Biochemist: The target is the small subunit of exodeoxyribonuclease 7 from the Bacteroidota/Chlorobiota group: MENTFESKLKRLQEIVSHLDQSNITLDESIKLYEEGMELALELRKLLDEAELKIVQLNSKFKNSLKEDKSEDEEF

The starting binder is a nanobody, numbered sequentially along its chain: QVQLQESGGGLVQAGGSLRLSCAVSGSISGIISVDWYRQAPGKQRELVASLFLKLITDYADSVKGRFTITRDNAKNTVYLQMNSLKPEDTAVYYCHAKVLLSSVSGLTANYWGQGTQVTVSS

The predicted pose of the binder on its target:
């Protein structure tokens, strides 16, 4: 079983670190930049989907239980 | 746990330029985006520019082609270069960070700076 989100984030962080170095070739930087952009777009989609699911679950959970001293969690 | 310190605001003539800085400190490893917002008197706060995972940039239509968001990771600083400034760009500019608290739950937190005033005179 793959931990797809975490592995993509780790790879992206490695790519960003390499792009910040001055010792890579132009060809390497173009390939890394392309891979990095694709990963960042995928990660953004995954995070948006997770945030939506959490909002939906919080609404469902709050409706299923009596109101308690919930903390104000505004975004 | 994340602190944001804006600087670089001030008074500038129309057509001029300013560069805003947002110094980021604290527990920065979870930051997924650093963004610039602005709020003019009597108006709602609006997104100006966004830097997601240090790579993806997005801009409000009103500033595209004039404003550029960049980063310097060695200084943990994000910049907003504002060129061709117009009186309608007058606002308090806020730095914002979204932080991932848990990669399993996807829970995030939002942090705001105190803002820096930009005034563009004609």
């Amino acid at each position: 079983m793959e931990n797809t989100f975490e592995s993509k984030l780790k790879r992206l962080q490695e790519i960003v670190s390499h792009l910040d170095q001055s010792n890579i070739t132009l060809d390497e930087s173009i390939k890394l930049y392309e891979e990095g952009m694709e990963l960042a777009l995928e990660l953004r989609k995954l995070l948006d989907e997770a945030e939506l699911k959490i909002v939906q679950l919080n609404s469902k959970f709050k409706n299923s239980l009596k109101e308690d001293k919930s903390e104000d969690e505004e975004f | 746990q994340v602190q944001l310190q804006e600087s670089g605001g001030g008074l500038v003539q129309a057509g001029g330029s300013l560069r805003l800085s947002c110094a980021v400190s604290g527990s920065i490893s979870g930051i997924i985006s650093v963004d610039w917002y602005r709020q003019a008197p009597g108006k709602q706060r609006e997104l100006v520019a966004s830097l997601f995972l240090k790579l993806i940039t997005d801009y409000a239509d009103s500033v595209k082609g004039r404003f550029t968001i960049t980063r310097d990771n060695a200084k943990n600083t994000v910049y907003l270069q504002m060129n061709s400034l117009k009186p309608e760009d007058t606002a308090v500019y806020y730095c914002h960070a979204k932080v991932l608290l848990s990669s399993v739950s996807g829970l995030t937190a939002n942090y705001w700076g105190q803002g820096t005033q930009v005034t563009v005179s004609s």

Where do they meet?

Structural biologist: Every structure and binding effect here is a computer prediction, not a measurement. The site is a largely hydrophobic, helical face of the target. The binder's CDR2, from Phe52 to Ile56, lies across target residues including Leu12, Val16, Met37, Ala40 and Leu47, while CDR3 reaches the target's Phe5 and Glu6. The binder's Asp58, Arg71 and Lys98 form salt bridges with the target's Arg44, Asp20 and Glu51, respectively.

Biochemist: Tell me whether I56V with S105T affects how the binder binds the target.

Structural biologist: It seems to: predicted binding improves. In CDR2, Ile56 touches the target's Met37, Ala40, Leu41 and Arg44, whereas the smaller valine keeps only Met37. In CDR3, Ser105 grazes the target's Ile54, and threonine grazes Ala50 instead. These contacts don't explain the gain, and neither substitution can be credited alone. This variant becomes the parent.

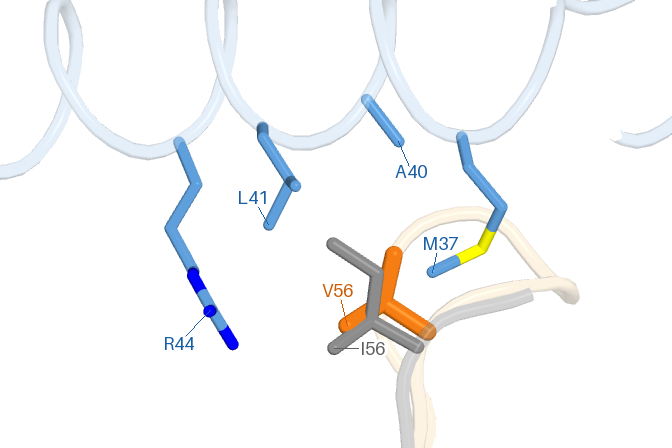
I56V beside the target's Met37, Ala40, Leu41 and Arg44, with the old side chain gray, the new one orange and target residues blue. In every panel, a dashed line is a polar contact in that particular model; the text counts only contacts that most of the models share.

Biochemist: Say whether F52Q with L55W hurts or helps.

Structural biologist: It hurts badly, by prediction. The parent's Phe52 rests against the target's Ala40, Arg44 and Leu47, and its Leu55 against Tyr33, Gly36 and Met37. The variant has no reliable placement on the target. Either the polar glutamine or the bulky tryptophan could be responsible.

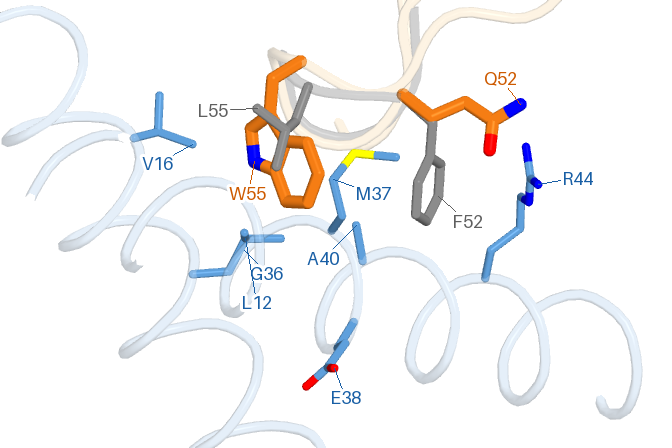
F52Q and L55W laid onto the parent's pose, near target residues including Gly36, Met37, Ala40 and Arg44.

Biochemist: Up, down or flat: binding after F52S alone?

Structural biologist: Far down in the prediction, again without a trustworthy pose. Serine is small and polar, so it presumably cannot cover the greasy patch that the ring covers between the target's Ala40 and Leu47.

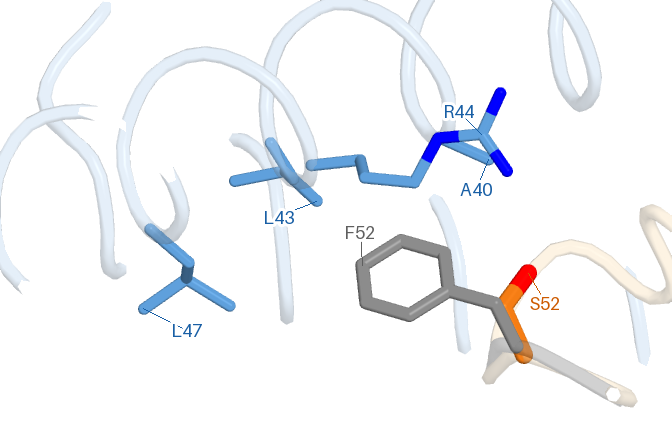
F52S laid onto the parent's pose, with the target's Ala40, Leu43, Arg44 and Leu47.

Biochemist: Does F52W with L55V affect binding?

Structural biologist: It seems to: modelled binding weakens sharply. One CDR2 side chain grows and the other shrinks, and no dependable pose emerges. Both remain hydrophobic, so that property alone appears insufficient.

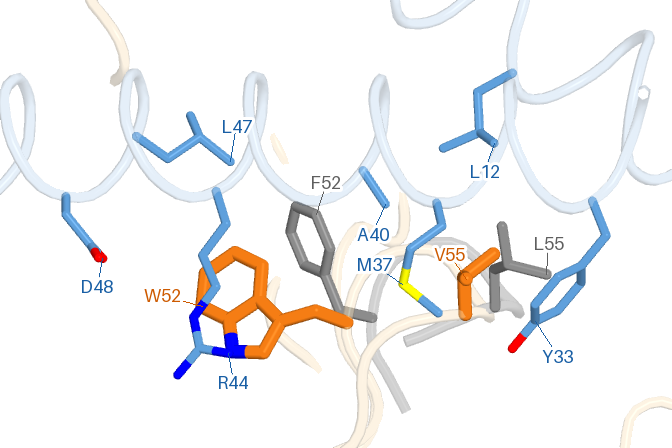
F52W and L55V near target residues including Tyr33, Met37, Ala40, Arg44 and Leu47.

Biochemist: Does F52W hurt or help when paired with L100M?

Structural biologist: The pair is predicted to hurt greatly. Tryptophan keeps the target's Ala40 and Arg44 but touches Leu43 in place of Leu47. In CDR3, methionine meets the target's Phe5 just as Leu100 does. The larger ring may fit poorly, though methionine could share the blame.

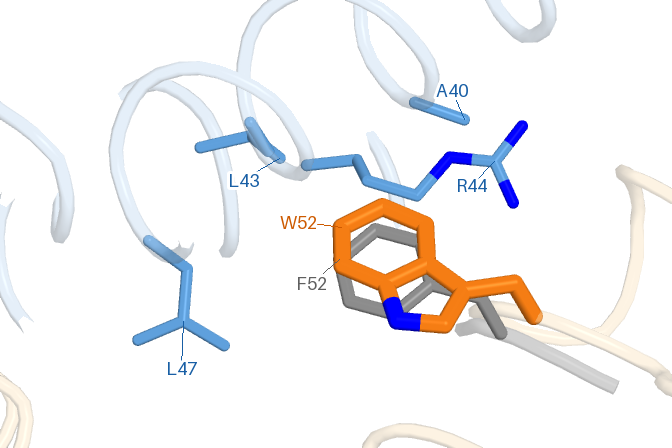
F52W with the target's Ala40, Leu43, Arg44 and Leu47.

Biochemist: Up, down or flat after L100T?

Structural biologist: Computed binding is far down. The binder's Leu100 leans on the target's Phe5, but threonine makes no consistent contact, and the binder shifts. A short, partly polar side chain probably cannot reach that ring and steady CDR3.

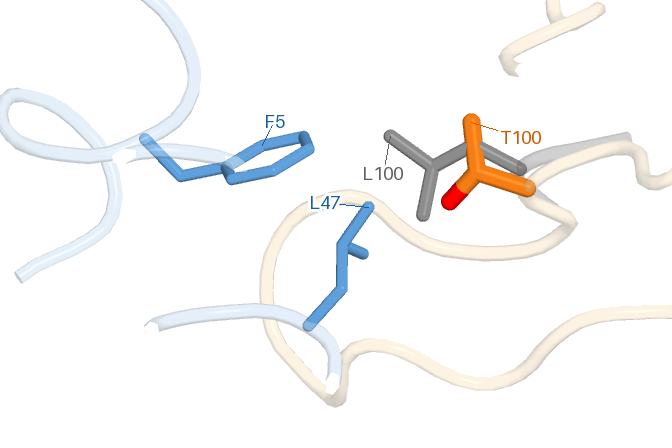
L100T with the target's Phe5 and Leu47.

Biochemist: Tell me whether F52K with G106W makes a difference.

Structural biologist: It seems to: predicted binding is much weaker, and the pose is uncertain. Lysine replaces the binder's ring with a positive charge near the target's Arg44, which could repel it. Tryptophan adds bulk in CDR3, where Gly106 only brushes the target's Ala50. Its own effect stays unknown.

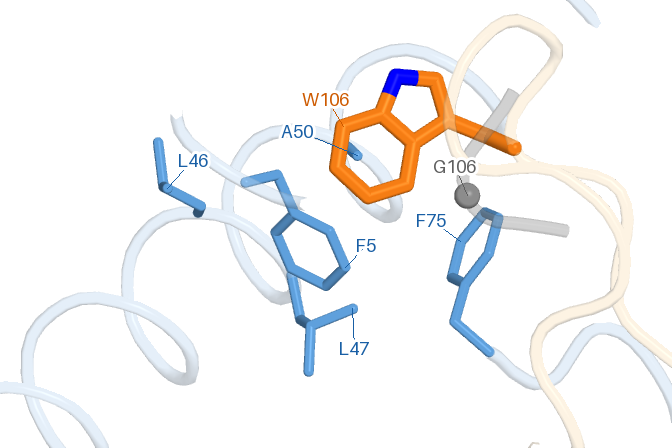
G106W with the target's Phe5, Leu46, Leu47, Ala50 and Phe75.

Biochemist: Say whether F52L with L53I hurts or helps.

Structural biologist: It hurts heavily in the model, which cannot settle on a pose. The parent's Leu53 nestles among the target's Leu9, Leu12 and Leu43. Isoleucine branches closer to the backbone, and leucine at 52 lacks the flat ring, so these conservative changes may spoil the fit at two adjacent positions.

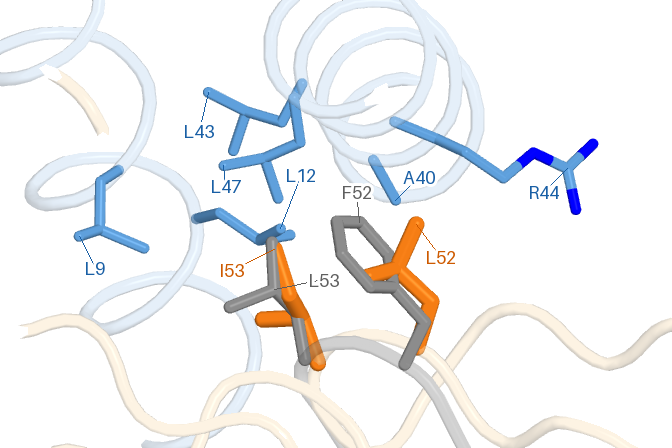
F52L and L53I with the target's Leu9, Leu12, Ala40, Leu43, Arg44 and Leu47.

Biochemist: And F52L by itself: up, down or flat?

Structural biologist: Predicted to be far down. Leucine holds on to the target's Arg44 but loses Ala40 and Leu47. The binder's Ile32, in CDR1, picks up Leu47, apparently without making up the loss. The breadth of phenylalanine seems to matter.

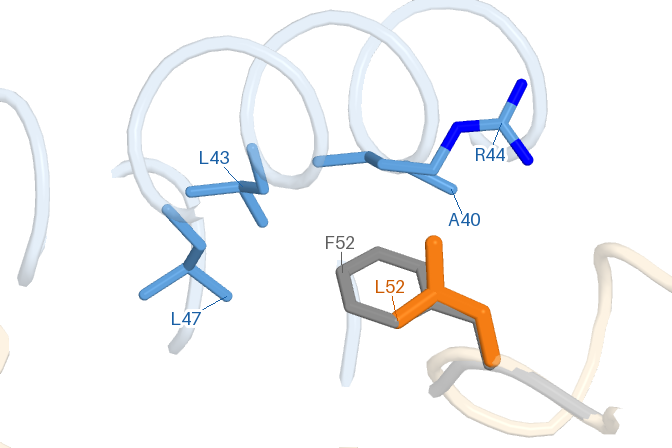
F52L with the target's Ala40, Leu43, Arg44 and Leu47.

Biochemist: Does L53N affect binding?

Structural biologist: It seems to: expected binding drops steeply, with no credible pose. Asparagine is close to leucine in size, but its amide would face the target's Leu9, Leu12 and Leu43. Burying a polar group without hydrogen-bond partners is a likely cost.

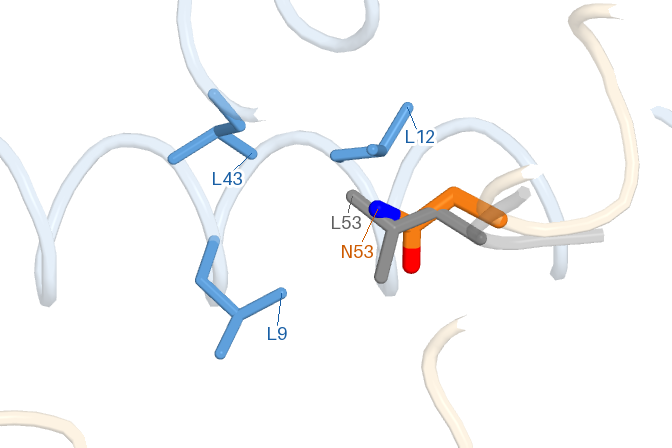
L53N with the target's Leu9, Leu12 and Leu43.

Biochemist: Does V56F hurt or help?

Structural biologist: It is predicted to hurt a great deal. The binder's Val56 touches only the target's Met37. Phenylalanine also reaches Leu12, Val16, Tyr33, Gly36 and Ala40, with a backbone hydrogen bond to Arg44. But the binder shifts, and although it gains some contacts elsewhere, its Leu53, Lys54 and Leu55 lose the target's Leu43, Val16 and Tyr33, respectively. The ring seems to win its contacts by displacing the loop.

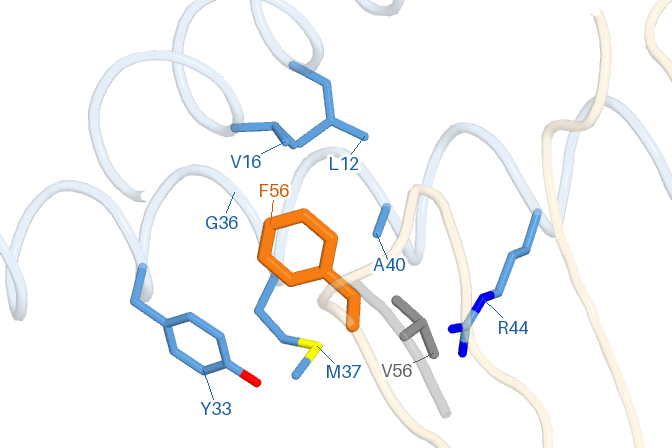
V56F with the target's Leu12, Val16, Tyr33, Gly36, Met37, Ala40 and Arg44.

Biochemist: Up, down or flat after L107I?

Structural biologist: Flat, as computed, so the parent stands. Both isomers at this CDR3 position just skim the target's Ile54, and so light a contact probably cares little about branching.

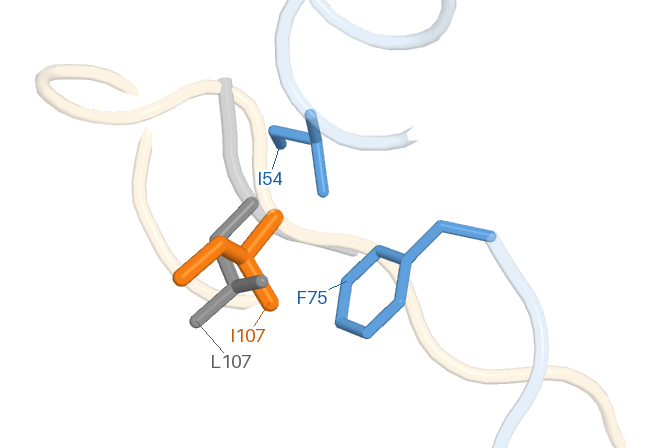
L107I with the target's Ile54 and Phe75.

Biochemist: Tell me whether L53V with S103I changes binding.

Structural biologist: It seems to: predicted binding weakens. Valine keeps the target's Leu12 and gains Ala40, but loses Leu9 and Leu43. In CDR3, isoleucine retains the contacts of Ser103 with the target's Phe5 and Glu6, but has no hydroxyl for the hydrogen bond to Glu6. Either loss could matter.

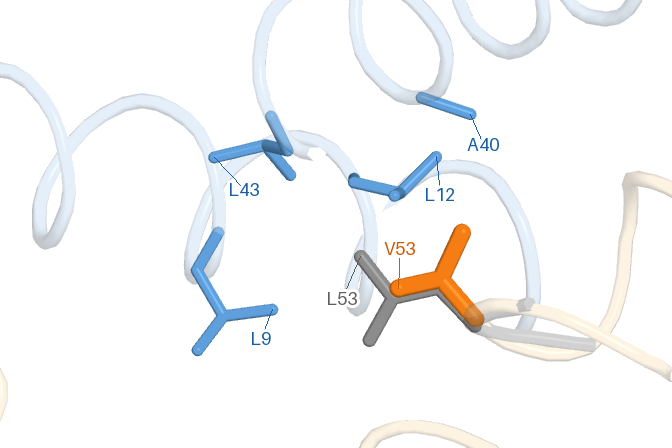
L53V with the target's Leu9, Leu12, Ala40 and Leu43.

Biochemist: Say whether L53W hurts or helps.

Structural biologist: It hurts severely in the prediction. Tryptophan keeps the target's Leu9, Leu12 and Leu43 and adds Ala40. However, the binder's Phe52 loses the target's Leu47, which the binder's Ile32 now touches. The extra bulk may push the neighboring ring out of place.

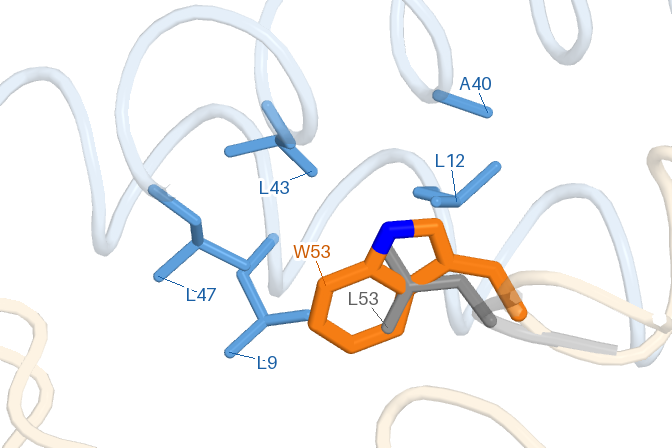
L53W with the target's Leu9, Leu12, Ala40, Leu43 and Leu47.

Biochemist: Up, down or flat with F52Y?

Structural biologist: Down in the model, though less than with serine or leucine. Tyrosine keeps only the target's Arg44. The binder's Leu53 and Val56 gain the target's Ala40 and Leu41, respectively, while its Ser103 loses close contact with Glu6. The added hydroxyl plausibly keeps the ring from seating on the nonpolar patch.

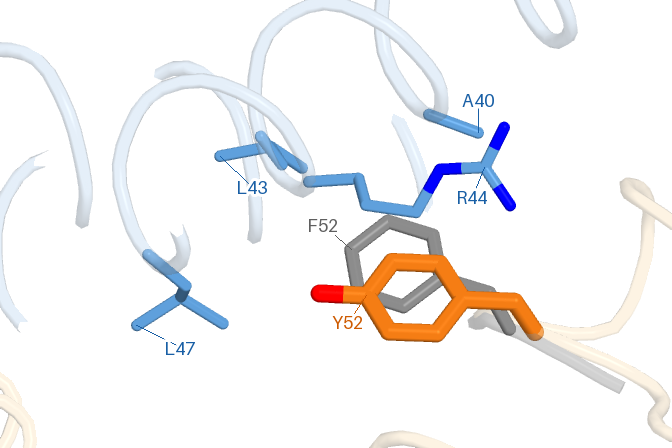
F52Y with the target's Ala40, Leu43, Arg44 and Leu47.

Biochemist: Does L53I with G106K affect binding?

Structural biologist: It seems to: computed binding weakens. Isoleucine keeps only Leu12 of the target's leucine cluster, and lysine finds no stable partner. The pose moves, bringing the binder's Val56 against the target's Ala40 and its Leu107 against Leu47 and Ala50, while its Ser103 lets go of Phe5 and Glu6. I can't assign that to either substitution.

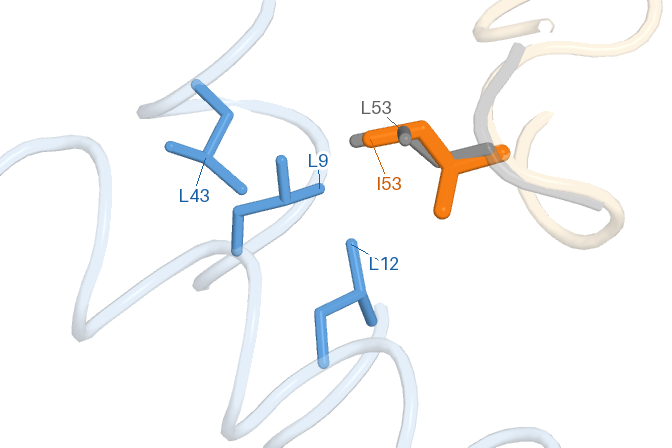
L53I with the target's Leu9, Leu12 and Leu43.

Biochemist: Does G106L hurt or help?

Structural biologist: It helps, by prediction. Where glycine only brushes the target's Ala50, leucine sits against Phe5, Leu46 and Ala50, and the binder's Ile32 gains the target's Leu47. The binder's Ser103 loses its close contacts with the target's Phe5 and Glu6, hydrogen bond included. Covering that hydrophobic patch appears to be worth more. This becomes the parent, carrying I56V, S105T and G106L.

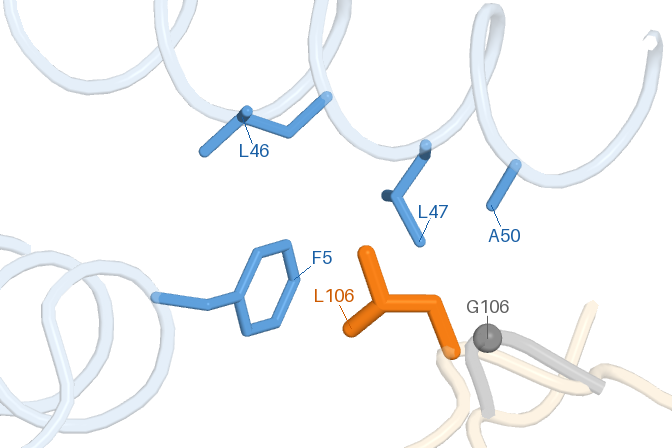
G106L with the target's Phe5, Leu46, Leu47 and Ala50.

Biochemist: Up, down or flat for L53G with S103E?

Structural biologist: About flat in the prediction, so neither is kept. Glycine gives up the leucine cluster and merely grazes the target's Leu12 and Val16. Glutamate, replacing a now loosely engaged serine, lies against the target's Leu9 and Glu6 despite sharing the latter's charge, and the binder's Val56 gains the target's Leu41. The contacts don't readily explain this tolerance. Perhaps the binder's Leu106 or Glu103 compensates, or an empty space costs less than an ill-fitting side chain.

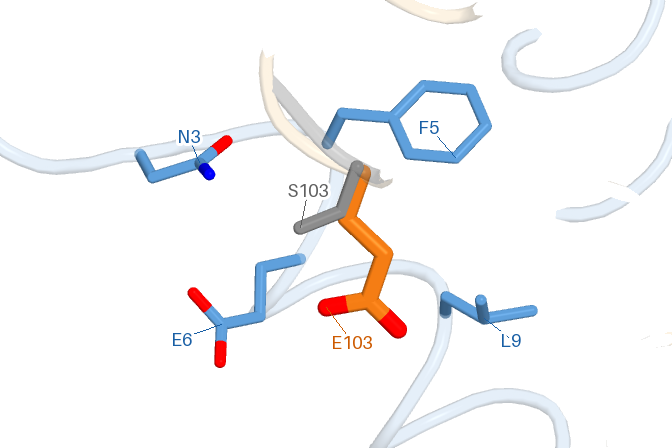
S103E with the target's Asn3, Phe5, Glu6 and Leu9.

Biochemist: Tell me whether L100Q with L106T affects binding.

Structural biologist: It seems to: predicted binding weakens. Glutamine still reaches the target's Phe5, but threonine loses the hold that Leu106 has on Phe5, Leu46 and Ala50. The binder's Leu107 moves against the target's Ala50 and Glu51, and its Thr108 hydrogen-bonds to Glu51. These gains apparently don't repay the loss of two leucines, though I can't divide the cost between them.

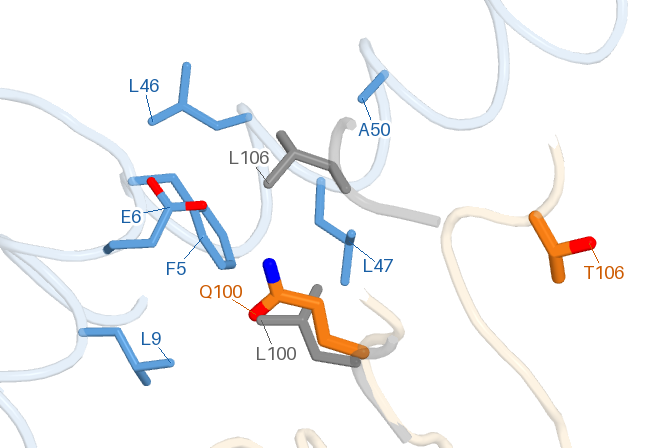
L100Q and L106T with the target's Phe5, Glu6, Leu9, Leu46, Leu47 and Ala50.

Biochemist: Which design comes out best overall?

Structural biologist: The one with I56V, S105T and G106L. It is predicted to bind far better than the starting nanobody, with a confidently modelled interface.

Its sequence is: QVQLQESGGGLVQAGGSLRLSCAVSGSISGIISVDWYRQAPGKQRELVASLFLKLVTDYADSVKGRFTITRDNAKNTVYLQMNSLKPEDTAVYYCHAKVLLSSVTLLTANYWGQGTQVTVSS

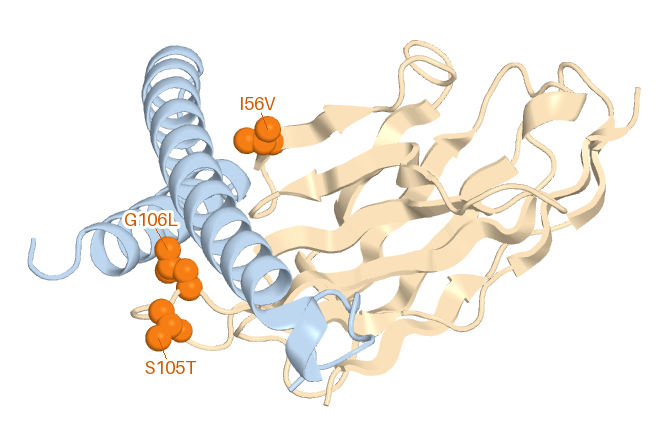
The final complex, with the target pale blue, the binder pale orange and the side chains that differ from the start as orange spheres.

Biochemist: So what does this target want from a binder?

Structural biologist: The predictions favor well-fitted hydrophobic side chains in CDR2 and CDR3. The clearest preference is phenylalanine at binder position 52, over the target's Ala40, Leu43, Arg44 and Leu47. Leucine suits position 53, among the target's Leu9, Leu12 and Leu43, although glycine is tolerated in one combination. The binder's Leu55 and a compact Val56 cover the area around the target's Met37, but position 55 is never changed alone. In CDR3, leucines at 100 and 106 both meet the target's Phe5, with Leu106 extending to Leu46 and Ala50.

Around this core, the binder's Asp58, Arg71 and Lys98 keep their salt bridges, and its Asn73 hydrogen-bonds to the target's Asp20, though no variant tests their worth. Positions 103 and 107 look more forgiving.

The predictions argue against replacing Phe52, putting asparagine or tryptophan at 53, adding a ring at 56 or shortening 100 to threonine. They favor adding hydrophobic bulk where there is room, as at 106, and avoiding it where it disturbs the rest of CDR2.